Researcher: The binder covers a patch of loops and short stretches of helix on a thioredoxin-family thiol-disulfide isomerase from Bacilli.

The target's sequence: MGGITMDAQEQQLTDQEILDAIKTGKKMLFFTAGWCPDCAFIKPVMPEIEAEYDQYDWITVDRDANIKIAQKFGVMGIPSFIALEDGEEIGRFVNGDRKTRQEVEAFVDSIGK

The starting design, a helical minibinder: SREEEIRELRELMRALRVAMRKMRETIREFIERIRQGGRISDEDREEIIFEIMQQLYDIFFFATRMIRIIERMERQQ

Backbone model:
């Protein structure tokens, strides 16, 4: 029995959808863009990282399409990460450097449980 | 390796060109709105400024990385 072809297009959340989502729970914002070479470096392993830290709802924020979100959090460099709990920022890993899986894992671990 | 470094320089050059094009387009769109008599809200102005700052950040960041790679290649000569 053949499977249903997966839609390769992922949902791009609007600014308002992101703002609503971050009001409650544990959220991890992943700031990225399709043209970003450093983002391309980490992107292949992001699904595994997200599965490893599934206590967070991981939300992809496109720096260009979601410019108001990037502005709100003061994010210029990408790839960048901001962690929130119930609307309060609990950690950030924000700069333009490419980041390894190990560095991202170290950041998430540093926030605590 | 030398081939890896050349590839990195090419990727950075491409990224730099994208950032420069985006900044030019942002400024052009702003100018066009003004020329057509459009009004620009304070919110839109702040967003445009932030966008330009992001592109300047990218330009500076990519250029300094290219310089570091070039310096590394010279030290290995």
């Amino acid at each position: 029995m053949g499977g249903i072809t997966m839609d390769a297009q992922e949902q791009q959340l609007t600014d308002q959808e992101i703002l609503d989502a971050i009001k409650t729970g544990k959220k991890m914002l992943f700031f990225t863009a399709g043209w970003c070479p450093d983002c391309a470096f980490i992107k292949p392993v992001m699904p595994e990282i997200e599965a490893e830290y599934d206590q967070y709802d991981w939300i992809t924020v496109d720096r260009d399409a979601n410019i108001k979100i990037a502005q709100k959090f003061g994010v210029m460099g990408i790839p960048s990460f901001i962690a929130l709990e119930d609307g309060e920022e609990i950690g950030r890993f924000v700069n333009g450097d490419r980041k390894t899986r190990q560095e991202v894992e170290a950041f998430v671990d540093s926030i605590g449980k | 390796s030398r081939e890896e470094e050349i590839r990195e320089l090419r990727e950075l050059m491409r990224a730099l060109r994208v950032a420069m094009r985006k900044m030019r387009e942002t400024i052009r769109e702003f100018i066009e709105r003004i020329r057509q008599g459009g009004r620009i809200s304070d919110e839109d102005r702040e967003e445009i400024i932030f966008e330009i700052m992001q592109q300047l950040y990218d330009i500076f960041f990519f250029a300094t990385r290219m310089i570091r790679i070039i310096e590394r290649m010279e030290r290995q000569q």

What does that patch offer?

Modeller: The target presents an aromatic W35 beside P37, nonpolar surface around I67 and M76, loop backbone at G77 and G96, and charges including D38, R63, D64 and K68. The binder meets it with two helices, the second supplying most of the contacts. Every structure and outcome here is computed, and none is measured. Each mutant is compared with the template, meaning the best design so far.

Researcher: Is the binder with Q55Y predicted to be weaker or stronger?

Modeller: Stronger. Q55, on the binder's second helix, has no steady partner, whereas tyrosine hydrogen-bonds to the target's D64. Its longer reach may explain the gain. The binder's A19 and D58 also come against the target's W35, although its Q54 loses a bond to the target's V75 backbone. Q55Y enters the template.

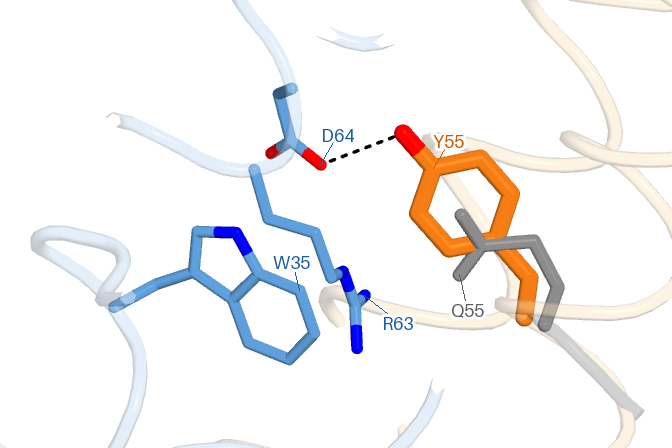
Q55Y near the target's W35, R63 and D64, with the old side chain gray, the new one orange and target residues blue. Throughout, dashed lines are the polar contacts of just the one model drawn; the text follows the consensus of the predictions, so the two can differ.

Researcher: Would E47L be worth keeping for binding purposes?

Modeller: Yes, predicted binding improves, and it is kept. The second-helix glutamate lies against the target's I67 and K68, forming a salt bridge with the lysine. Leucine gives up that bridge, retains both neighbours and adds the target's Q71. Nonpolar packing here seems worth more than the charge pair.

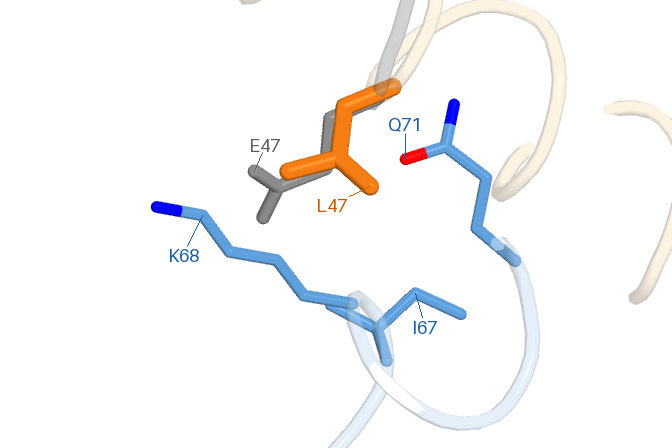
E47L with the target's I67, K68 and Q71.

Researcher: Does E46F/F61Y help or hurt?

Modeller: Neither, by the prediction. Both positions are on the binder's second helix. Residue 46 only grazes the target's Q71 as either glutamate or phenylalanine, and either ring at 61 rests on the target's G96. The template stays as it is.

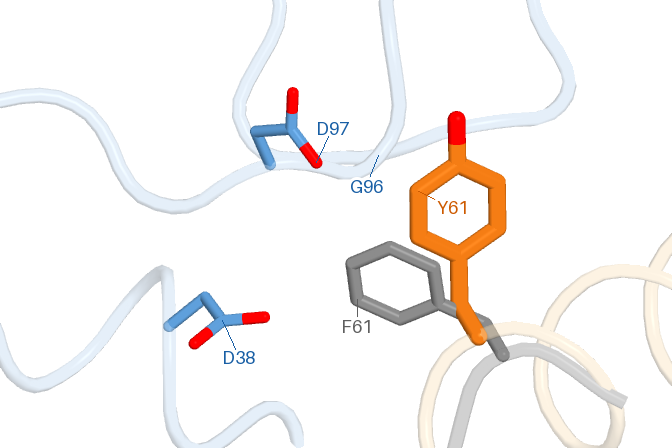
The F61Y substitution of this pair, with the target's D38, G96 and D97.

Researcher: Tell me whether A15E leaves the binder better or worse than the template.

Modeller: Far worse in predicted binding, so it is dropped. The first-helix alanine sits against the target's P37. Glutamate loses that contact and hardly reaches the target's W35, while the binder's V18, A19 and K22 all come off that tryptophan. A larger, charged side chain probably fits poorly in this close, nonpolar spot.

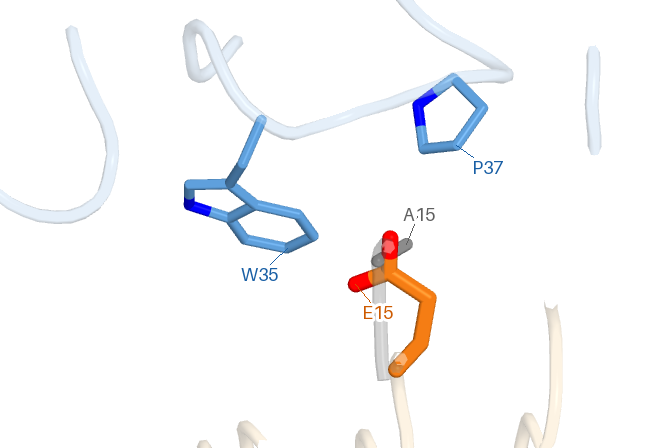
A15E beside the target's W35 and P37.

Researcher: Weaker or stronger with A19P/R65M?

Modeller: Much weaker, the prediction says, and neither is kept. Proline at binder position 19 loses alanine's contact with the target's W35 and may distort the first helix. Methionine at 65, on the second helix, loses arginine's salt bridge to the target's D38. The binder's A15, K22 and Y55 shed contacts too. Either substitution could be responsible, or both.

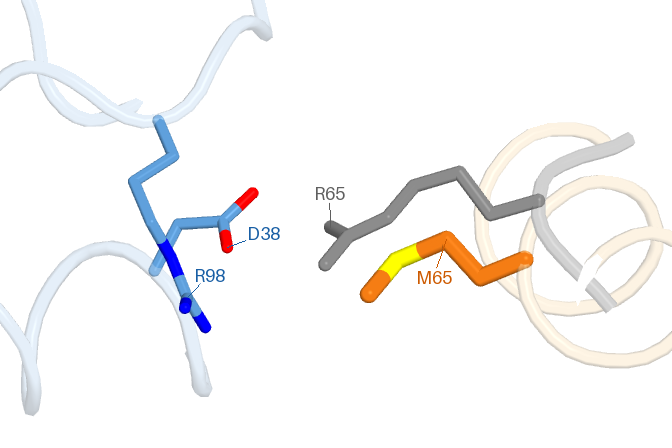
The R65M substitution of this pair, with the target's D38 and R98.

Researcher: Is there a binding case for adopting R65K?

Modeller: Not especially; computed binding barely changes. Lysine preserves the salt bridge to the target's D38 and, like arginine, sits near the like charge of the target's R98. Either positive side chain appears to serve, and the template retains arginine.

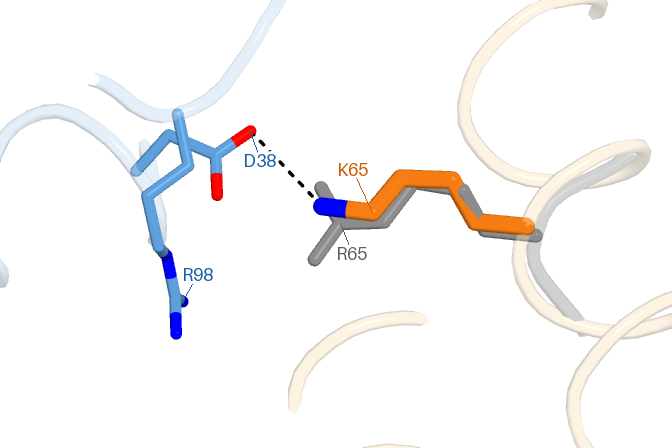
R65K with the target's D38 and R98.

Researcher: Does F61Y alone help or hurt?

Modeller: Neither, in the model. Tyrosine still rests on the target's G96 and now hydrogen-bonds to that residue's backbone and to the target's D97. Those bonds bring no clear gain, perhaps because they only replace bonds to water. Phenylalanine stays.

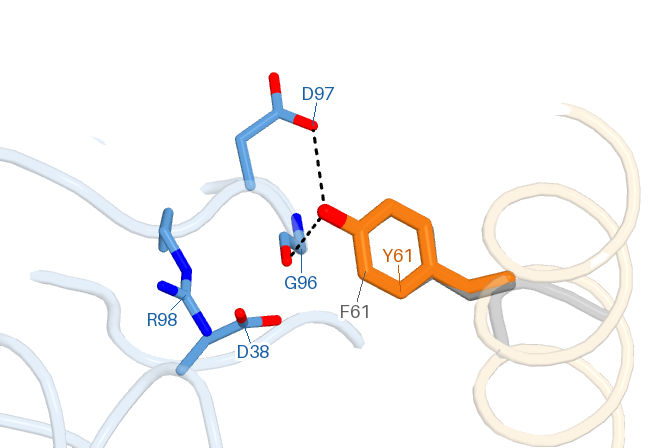
F61Y with the target's D38, G96, D97 and R98.

Researcher: Is binding better or worse with E46M?

Modeller: Neither; predicted binding looks about equal. Methionine, like glutamate, just brushes the target's Q71. There seems to be little within reach for a nonpolar side chain to cover, and the template is unchanged.

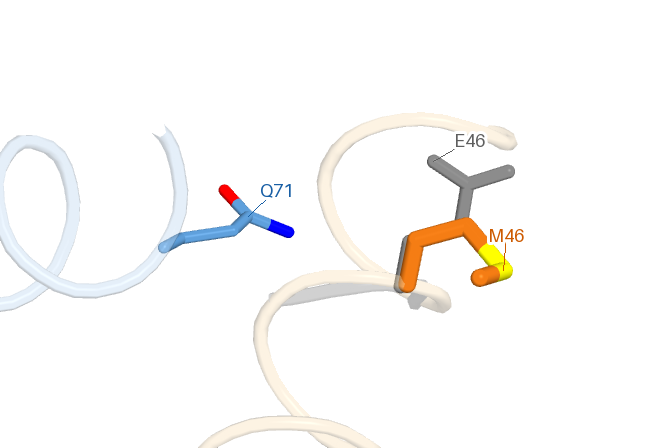
E46M beside the target's Q71.

Researcher: Weaker or stronger: the binder with V18Y/L47Q?

Modeller: Predicted to be far weaker, so the pair is set aside. Tyrosine at 18, on the binder's first helix, keeps valine's contact with the target's W35 and adds a hydrogen bond to its D64, but the binder's A19 and K22 lose packing there. Glutamine at 47 only skims the target's I67, K68 and Q71, which leucine covers. Crowding at one site and loosening at the other are both plausible, and this mutant cannot separate them.

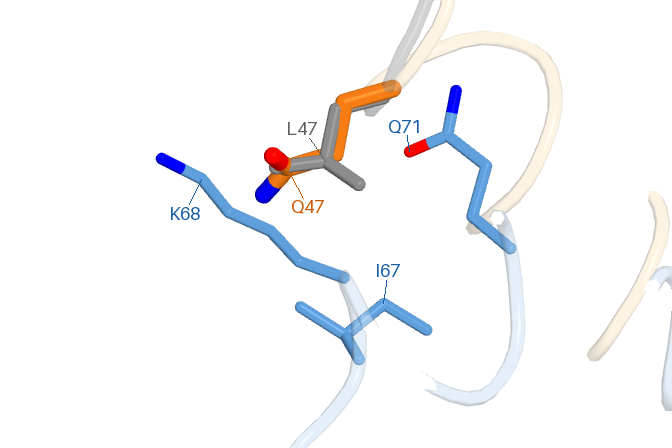
The L47Q substitution of this pair, with the target's I67, K68 and Q71.

Researcher: Would A15V/L47N be worth keeping?

Modeller: No, modelled binding declines sharply. Valine at 15 touches the target's W35 as well as P37, but asparagine at 47 holds only the target's K68, losing I67 and Q71. The binder's R14 and E43 find polar partners, while its A19, K22 and Y55 lose contacts. This fits a preference for nonpolar packing at 47, though valine may share the blame.

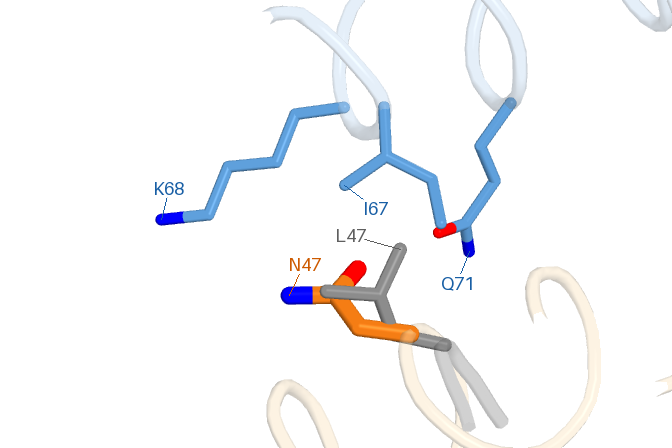
The L47N substitution of this pair, with the target's I67, K68 and Q71.

Researcher: What about F50D, does it help or hurt?

Modeller: It hurts predicted binding greatly and is discarded. This second-helix phenylalanine lies across the target's I67, A70, Q71 and M76. With aspartate, the complex has no reliable modelled arrangement, so new contacts cannot be described. Replacing a broad ring with a short, charged group on mostly nonpolar surface probably removes an anchor.

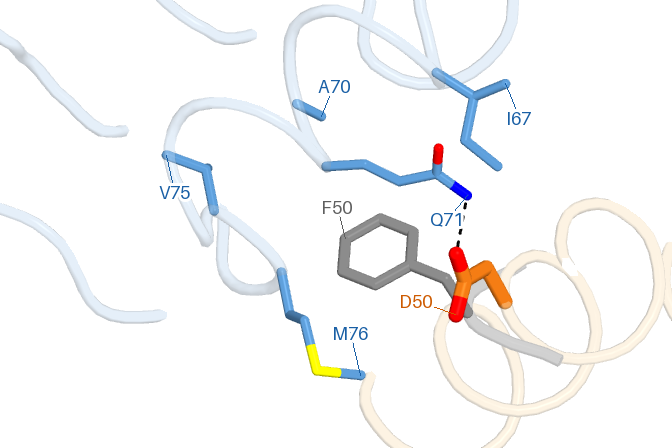
F50D with the target's I67, A70, Q71, V75 and M76.

Researcher: Does F62E leave the binder better or worse off?

Modeller: Much worse in the prediction, so phenylalanine remains. From the second helix, its ring presses on the target's W35 and P37, whereas glutamate finds no lasting partner. The binder's A19, K22 and Y55 also lose contacts. Those target rings apparently need nonpolar cover, which a carboxylate cannot give.

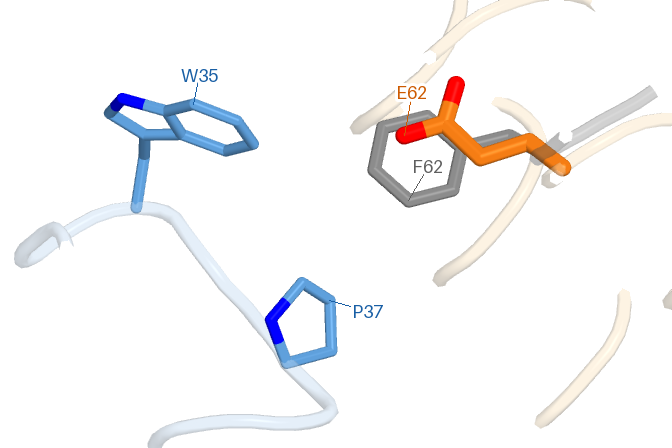
F62E with the target's W35 and P37.

Researcher: Is the A19L/D58S mutant weaker or stronger?

Modeller: Stronger, as predicted, and both substitutions join the template. Leucine at 19 offers the target's W35 more nonpolar surface than alanine does. Serine at 58, on the second helix, stays against that tryptophan and trades aspartate's salt bridge with the target's R63 for a hydrogen bond. The binder's Q54 gains bonds to the target's R63 and V75, while A15, Y55 and Y57 each lose an interaction. Better surroundings for the tryptophan could explain the result, but neither substitution can be credited alone.

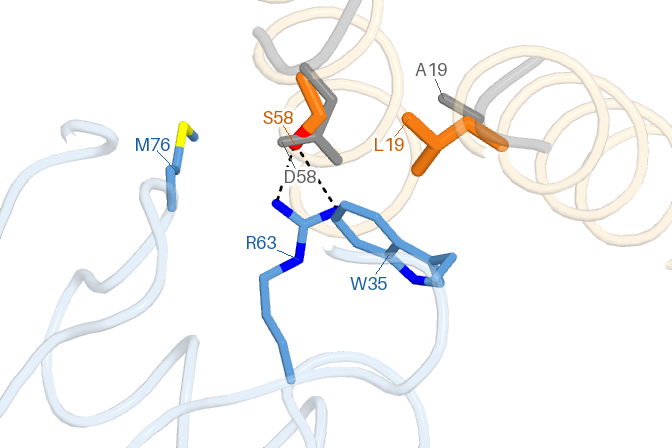
D58S and A19L with the target's W35, R63 and M76.

Researcher: Would adopting E46D do anything for binding?

Modeller: Very little, according to the prediction, so it is not adopted. The shorter acid makes the same glancing contact with the target's Q71. As with phenylalanine and methionine, the side chain at this edge of the interface seems to matter little.

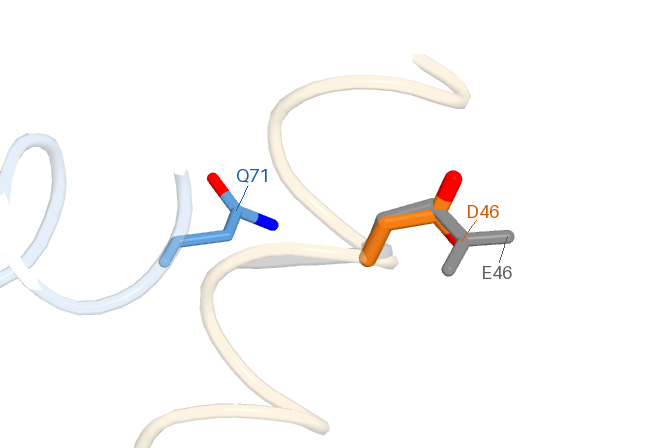
E46D beside the target's Q71.

Researcher: Does Q54A help or hurt?

Modeller: It helps predicted binding and is carried forward. This second-helix glutamine contacts the target's R63, I67 and M76, with side-chain hydrogen bonds to R63 and the V75 backbone. Alanine gives up those bonds and I67, but keeps its own backbone bond to R63 and its packing on R63 and M76. Meanwhile, the binder's F50 reaches the target's G74, and its Y57 regains a bond to the target's G96 backbone. The smaller residue may let the helix seat more snugly.

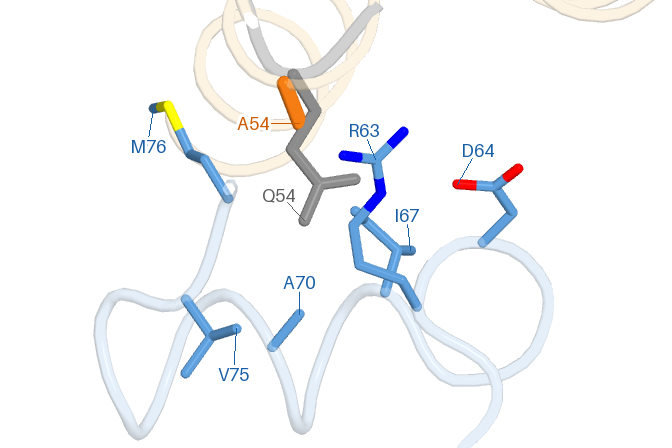
Q54A with the target's R63, D64, I67, A70, V75 and M76.

Researcher: Tell me whether F61V makes binding better or worse.

Modeller: Neither; the two are computed to be about level. Valine scarcely reaches the target's G96, where phenylalanine lies against it. Together with the tyrosine result, this suggests the contact contributes little. The template keeps phenylalanine.

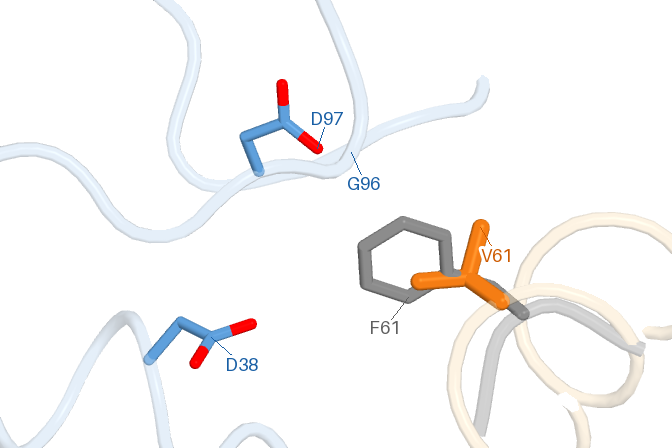
F61V with the target's D38, G96 and D97.

Researcher: And the binder with A15Y, weaker or stronger?

Modeller: Weaker in the model, so alanine stays. In this template the alanine touches the target's W35, and tyrosine adds P37. The binder's Y55 and F61 gain contacts with the target's D64 and D97, respectively, while its K22 loses packing on D64. The contacts do not readily explain the decline, though limited room at 15 would fit the glutamate and valine mutants too.

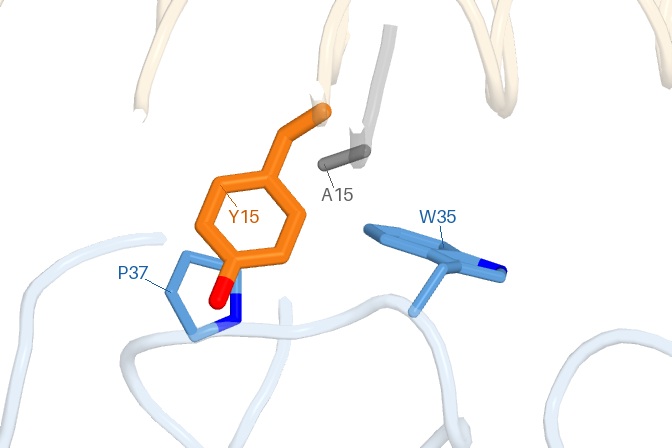
A15Y with the target's W35 and P37.

Researcher: Which design comes out best overall?

Modeller: The one carrying A19L/E47L/Q54A/Q55Y/D58S. It is predicted to bind far better than the starting design, and its modelled interface is confident.

Its sequence: SREEEIRELRELMRALRVLMRKMRETIREFIERIRQGGRISDEDRELIIFEIMAYLYSIFFFATRMIRIIERMERQQ

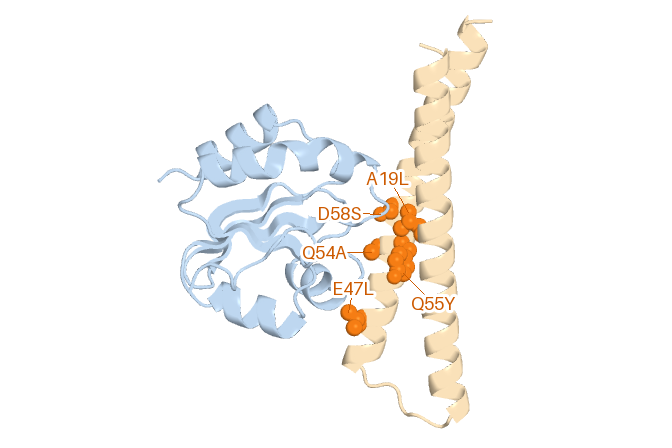
The whole final complex, with the target pale blue, the binder pale orange and side chains that differ from the start as orange spheres.

Researcher: So what does this target want from a binder?

Modeller: The predictions favor nonpolar cover in two places. One is the target's W35 and P37, met by the binder's F62, with A15, V18 and L19 around the tryptophan. The other is the surface around the target's I67 and M76, met by the binder's F50 and L47. They also favor alanine at binder positions 15 and 54, tyrosine at 55 beside the target's D64, and serine at 58 when paired with L19.

Arginine or lysine at binder position 65 can pair with the target's D38. The binder's K22, M53 and Y57 also contact the target, but no mutant tests them. Positions 46 and 61 tolerate every replacement tried.

The predictions argue against acids at binder positions 15, 50 and 62, and against bulk at 15. Proline at 19 and polar amides at 47 are suspect, though they appear only in double mutants. Overall, close nonpolar fit is favored over simply adding hydrogen bonds or salt bridges.